# A nanobody on the strands and loops of a pyridoxamine 5'-phosphate oxidase domain

The surface this nanobody covers is made of neighbouring strands, with a loop on one side and part of a helix on another, and it mixes charged side chains with nonpolar ones. It belongs to a pyridoxamine 5'-phosphate oxidase N-terminal domain-containing protein from Microbacteriaceae.

Target sequence: MTTADFSTLATETYVSVTTFRKSGEPVSTPVWVVAEGDRLLVTTAPSSGKVKRVRHTPRVEVTPCDMRGNISDGAVALPATAAIRDDEATLDAMDAALKKKYGAKYTAIRLAQKVRGTAGQSVALEIRL

Starting nanobody (VHH, 119 residues): EVQLVESGGGLVQAGGSLRLFCAASGFIGKYSRMAWLRQAPGKRREWVALITGFGRTYYAKSVKDRFTISRDNAKNTVSLQMNSLKPEDTAIYFCAKRSYNNGREYDSWGQGTQVTVSS

All structures and effects here come from computing and comparing predicted complexes, and none is measured. Residues are numbered sequentially along each chain, without an antibody numbering scheme. Each design makes one mutation in the parent sequence, meaning the best sequence so far.

At the start, the binder's framework residue Trp47 lies against target residues Ser23, Gly24, Glu25 and Pro26. Of the three binding loops, CDR1 touches the target's Asn70, CDR2 spans its Phe20, Pro26, Glu61, Asp73 and Ala77, and CDR3 sits by its Arg21, Glu25 and Pro26.

## The strands around target Pro26 and Glu61

The first design, Y58S, is predicted to be strongly affinity-reducing. In the parent sequence, Tyr58 of CDR2 rests against the target's Phe20, Pro26 and Glu61 and hydrogen-bonds to that glutamate. With serine, the binder has no reliable placement on the target, so there are no new contacts to read. Serine keeps a hydroxyl but loses the ring, which probably costs both the packing surface and the reach to Glu61.

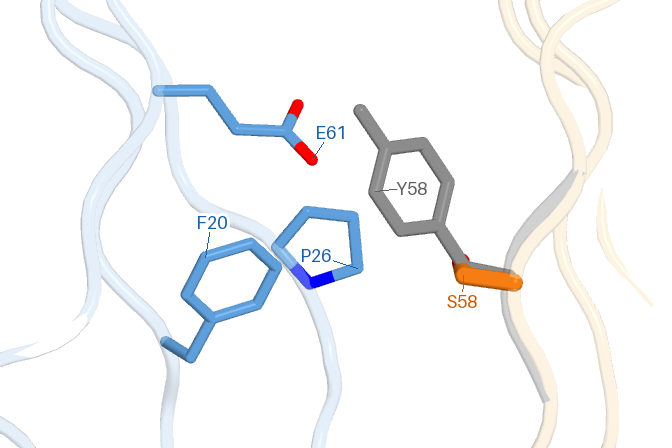
Y58S is laid onto the parent's pose, with the old side chain in gray, the new one in orange and target Phe20, Pro26 and Glu61 in blue. In every panel, a dashed line is a polar contact in that particular model; the discussion ignores those that don't recur across predictions.

In the modelled complex, the R56E design binds far less favorably than the parent sequence. Arg56, also in CDR2, forms a salt bridge with target Glu61 and leans on target Ala77. The glutamate variant cannot be positioned with confidence. A likely reason is that reversing the charge turns an attractive pair into two acids that repel each other.

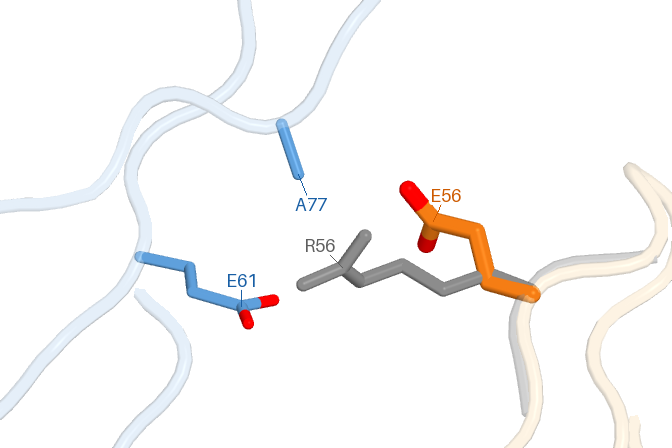
R56E is overlaid on the parent's pose beside target Glu61 and Ala77.

Introducing R98H into the binder raises its predicted affinity for the target. Arg98 in CDR3 has mixed surroundings: it makes a salt bridge with target Glu25 and a hydrogen bond to the backbone of target Pro26, but it also lies close to the target's positive Arg21. Histidine, shorter and mostly neutral, makes no consistent contact with the target. Relief from the repulsion may be worth more than the two lost interactions, so judge a salt bridge together with the charges around it. R98H joins the parent sequence.

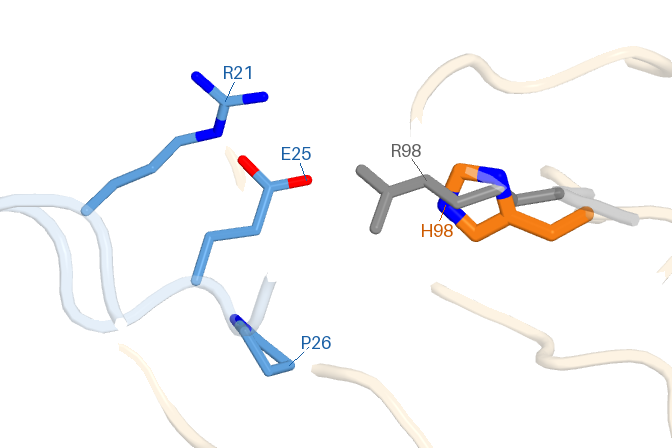
R98H is shown with target Arg21, Glu25 and Pro26.

Judged against this new parent sequence, the Y58W design has a firmer predicted hold on the target. Tyrosine touches target Phe20, Pro26 and Glu61, whereas tryptophan keeps only Pro26 and gives up the hydrogen bond. Elsewhere, binder Leu50 leaves Pro26, and binder Arg104 gains a backbone hydrogen bond with target Arg21. Aromatic faces often sit well against proline rings, and the broader indole may do so better, although the contacts alone do not establish this. Y58W is carried forward with R98H.

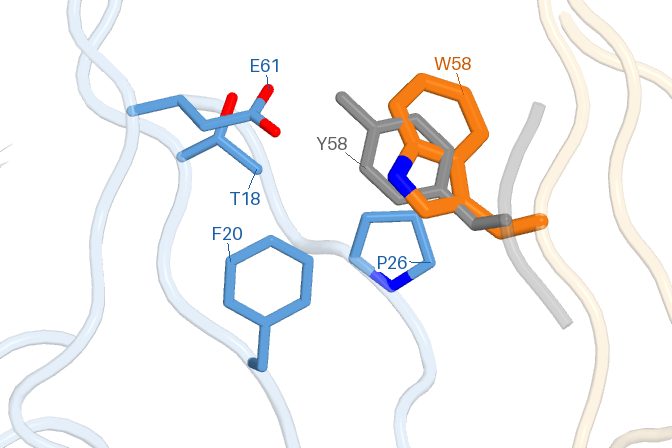
Y58W is shown among target Thr18, Phe20, Pro26 and Glu61.

## The target loop around Ile71 and the neighbouring strands

With F54K, the prediction is that the design binds the target much worse. Phe54 in CDR2 lies against Ser72 and Asp73 of the target loop. Lysine makes a salt bridge with Asp73, but the binder also shifts on the target. An ion pair must compete with water, and this one apparently cannot replace the seating that the flat ring provides.

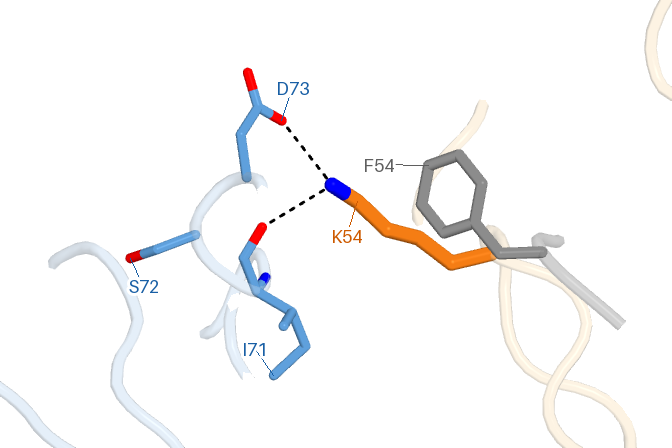
F54K appears beside target Ile71, Ser72 and Asp73.

Once R56P is made, the binder is expected to grip the target more loosely than the parent sequence does. The salt bridge with target Glu61 disappears, and the proline settles against target Ile71 and Ala77. Binder Leu50 returns to target Pro26 and binder Trp58 picks up target Thr18 and Phe20, while binder Trp47 loses target Ser23. The added packing may explain why the loss is milder than with glutamate, but it does not seem to make up for the missing charge pair.

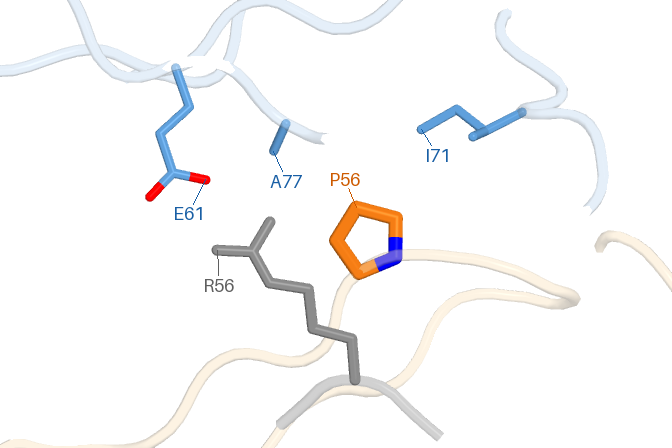
R56P is drawn with target Glu61, Ile71 and Ala77.

The R104W mutation is computed to be strongly affinity-reducing. Arg104 in CDR3 holds target Arg21 through a backbone hydrogen bond, while tryptophan only grazes the target's Arg21, Val27 and Arg53. Even a backbone bond depends on the side chain fitting nearby, and a bulky, rigid ring may keep this part of CDR3 from settling.

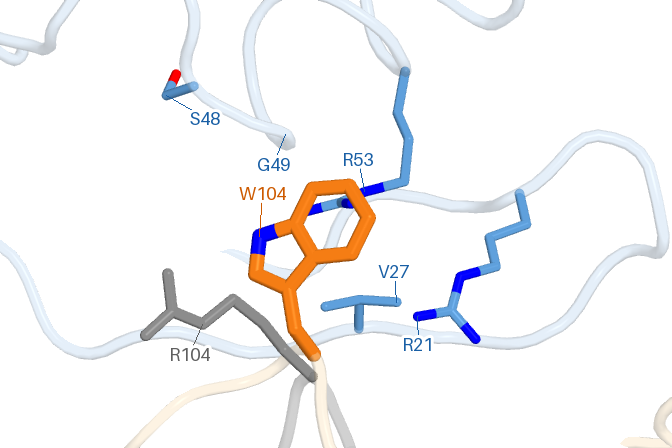
R104W is shown near target Arg21, Val27, Ser48, Gly49 and Arg53.

Modelled with the target, the R56G design binds far less favorably than the parent sequence. Glycine removes the whole side chain that pairs with target Glu61, and no dependable arrangement of the complex emerges. Since glycine brings no negative charge, the result suggests that losing the arginine is costly even without repulsion. Extra flexibility in CDR2 could add to that cost.

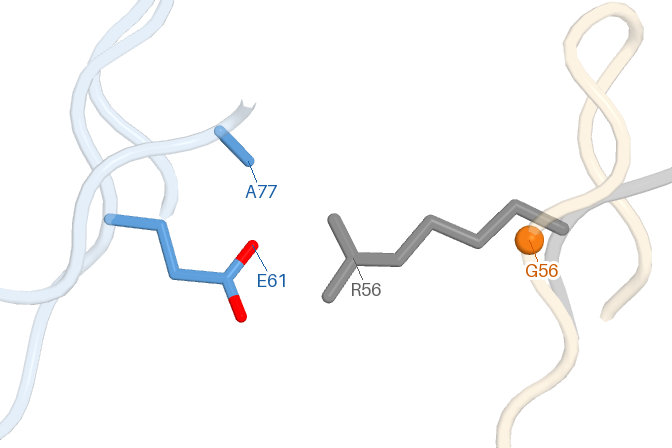
R56G is placed on the parent's pose next to target Glu61 and Ala77.

Introducing F54E lowers the binder's predicted affinity. The ring's packing against target Ser72 and Asp73 gives way to a glancing touch on target Ile71. Binder Leu50 gains contact with target Pro26, and binder Trp58 with target Phe20, without rescuing the design. Glutamate may be unwelcome near the acidic Asp73, but lysine fares poorly too, so loss of the phenyl ring is the simpler shared explanation.

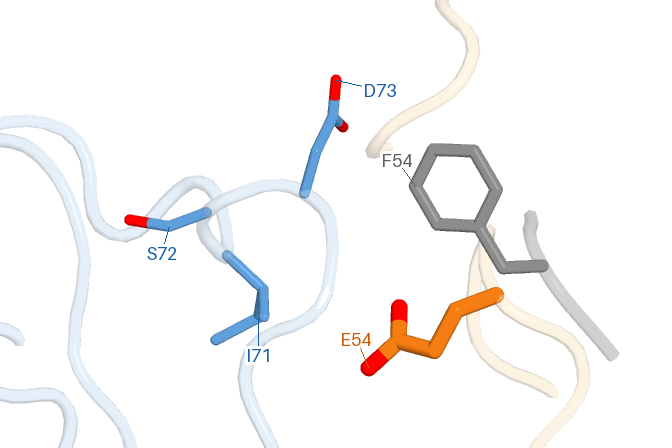
F54E is drawn alongside target Ile71, Ser72 and Asp73.

Compared with the parent sequence, the W58K design has a far looser predicted hold. Trp58 covers target Pro26, and with lysine in its place the binder's position becomes uncertain. Lysine is long, but it is also flexible and charged. Together with the serine result, this suggests that the position needs a broad aromatic face.

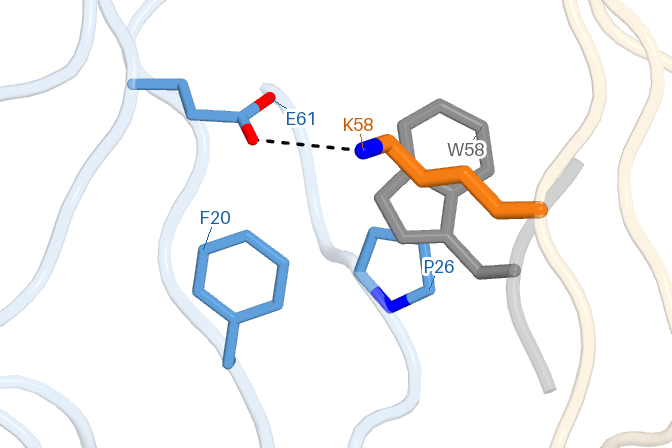
W58K is shown with target Phe20, Pro26 and Glu61.

## CDR3 beside the target helix

For R104E, the prediction is that the design binds the target better. Glutamate keeps the backbone hydrogen bond that arginine makes with target Arg21, and adds packing against target Val27 and a salt bridge with Arg53 in the target helix. Next door, binder Gly103 gains a backbone-to-backbone hydrogen bond with target Ser28. An acid plausibly suits this basic patch better than arginine or tryptophan does, letting CDR3 lie closer to the strand. The parent sequence now carries R98H, Y58W and R104E.

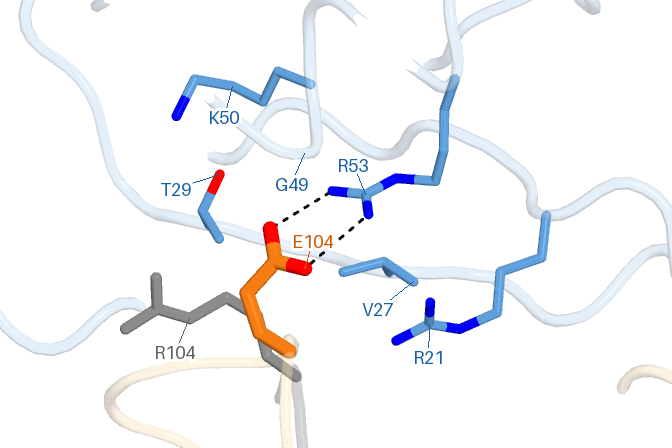
R104E appears among target Arg21, Val27, Thr29, Gly49, Lys50 and Arg53.

## The CDR1 and CDR2 face

Once W58Y restores the original tyrosine, the binder is expected to grip more loosely than the parent sequence does. Tyrosine keeps the contact with target Pro26, adds target Phe20 and hydrogen-bonds to target Glu61. Binder Arg56 regains target Ala77, while binder Phe54 loses target Ser72. Tryptophan is thus favored in both sequence backgrounds despite having fewer partners. The contacts do not fully explain why, and more of them need not mean a better fit.

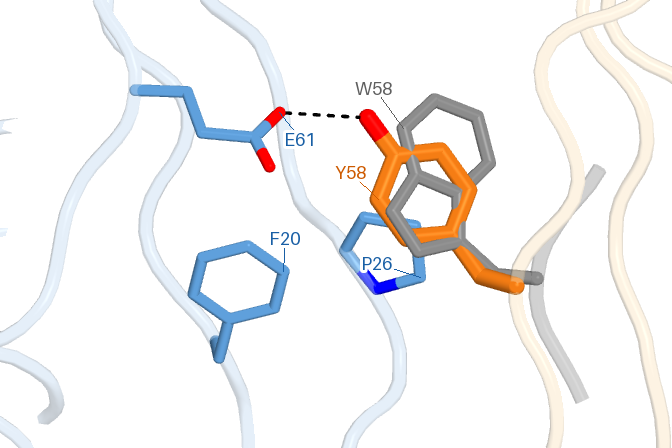
W58Y is drawn against target Phe20, Pro26 and Glu61.

The Y31L mutation is predicted to be affinity-reducing. Tyr31 in CDR1 lies across Asn70 and Ile71 of the target loop, whereas leucine reaches only Asn70. Leucine is hydrophobic, but it probably lacks the length and flat surface to cover both residues.

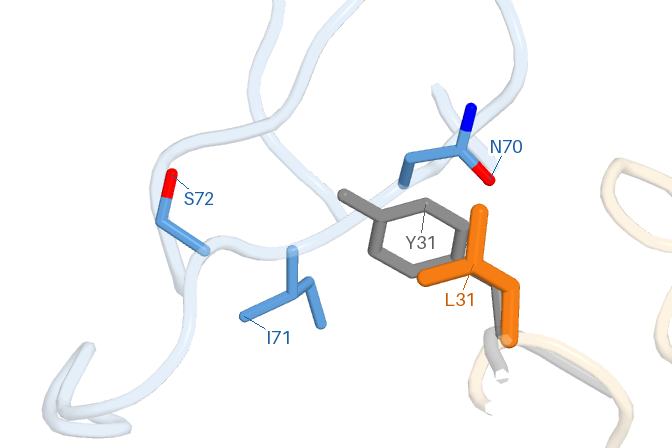
Y31L is shown beside target Asn70, Ile71 and Ser72.

In the computed complex, the R33Y design binds less favorably than the parent sequence. Arg33 in CDR1 hydrogen-bonds to target Ser28, while tyrosine merely brushes the target's Ser28 and Ile71. Arginine can bend to present its donor groups, and the hydroxyl on a rigid ring presumably cannot reach the same geometry.

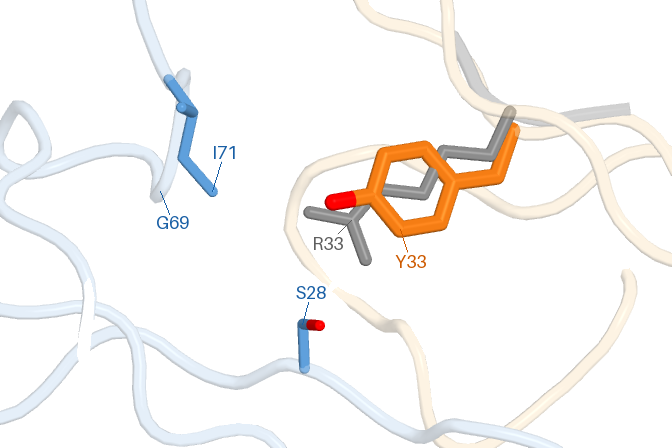
R33Y appears with target Ser28, Gly69 and Ile71.

Introducing F54Y lowers the binder's predicted affinity for the target. The mutation adds only a hydroxyl, yet the ring trades target Ser72 and Asp73 for target Ile71. Binder Tyr31 loses its own contact with Ile71, and the backbone bond between binder Gly103 and target Ser28 is lost too. The hydroxyl seems to reseat the ring at the expense of other contacts, so being aromatic is not enough here.

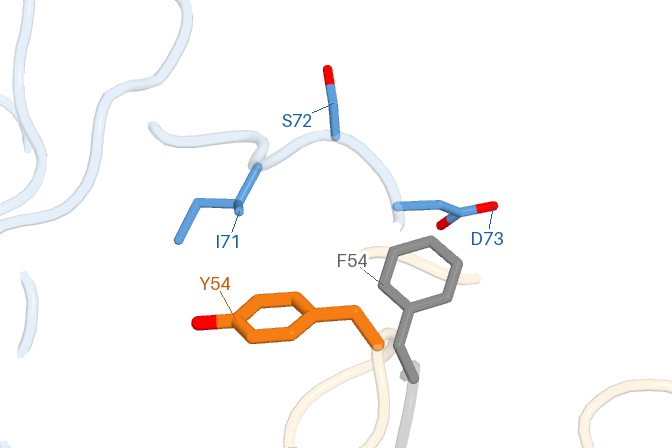
F54Y is shown next to target Ile71, Ser72 and Asp73.

Judged against the parent sequence, the R56A design's predicted hold is far looser. Alanine loses the salt bridge with target Glu61 and makes no lasting contact of its own. Binder Phe54 gains contact with target Ile71 as binder Tyr31 loses it. Alanine has neither glutamate's charge nor the unusual backbone behavior of glycine and proline, making this the cleanest evidence that the arginine side chain itself matters.

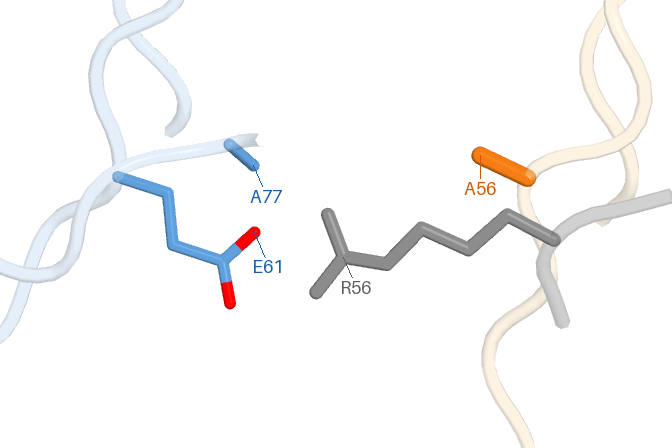
R56A is drawn with target Glu61 and Ala77.

## The whole interface

The best design combines Y58W, R98H and R104E, and it is predicted to bind far better than the starting nanobody. Its interface is modelled with confidence.

Final sequence: EVQLVESGGGLVQAGGSLRLFCAASGFIGKYSRMAWLRQAPGKRREWVALITGFGRTWYAKSVKDRFTISRDNAKNTVSLQMNSLKPEDTAIYFCAKHSYNNGEEYDSWGQGTQVTVSS

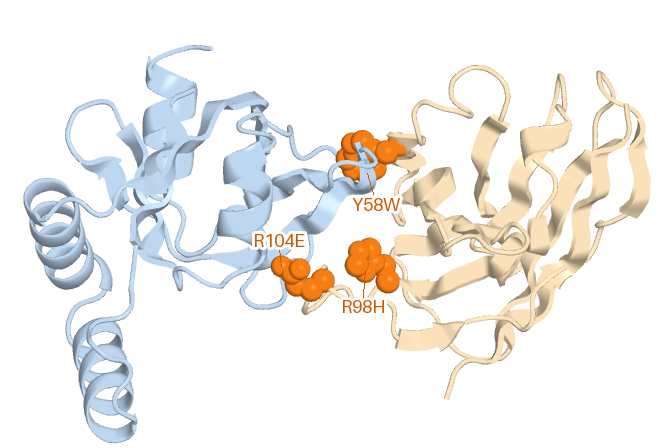
The final complex has the target in pale blue and the binder in pale orange, with the side chains that differ from the start as orange spheres.

In CDR2, the predictions favor arginine at binder position 56 to pair with target Glu61, a broad aromatic ring at 58 over target Pro26, with tryptophan ahead of tyrosine, and phenylalanine at 54 against target Ser72 and Asp73. In CDR1, they favor Tyr31 across target Asn70 and Ile71, and Arg33 reaching target Ser28. In CDR3, they favor less positive charge: histidine at 98, and glutamate at 104 to pair with target Arg53. Binder Trp47, Gly103 and Tyr106 also contact the target, though no mutation tests them.

The predictions disfavor replacing binder Arg56, putting a small or charged residue at 58, adding a charge or a hydroxyl at 54, shortening 31 to leucine, and placing a bulky ring at 33 or 104. Overall, they favor a binder that lays well-fitted rings on the target's proline and loop, offers a positive charge to its Glu61, and keeps arginines away from its Arg21 and Arg53.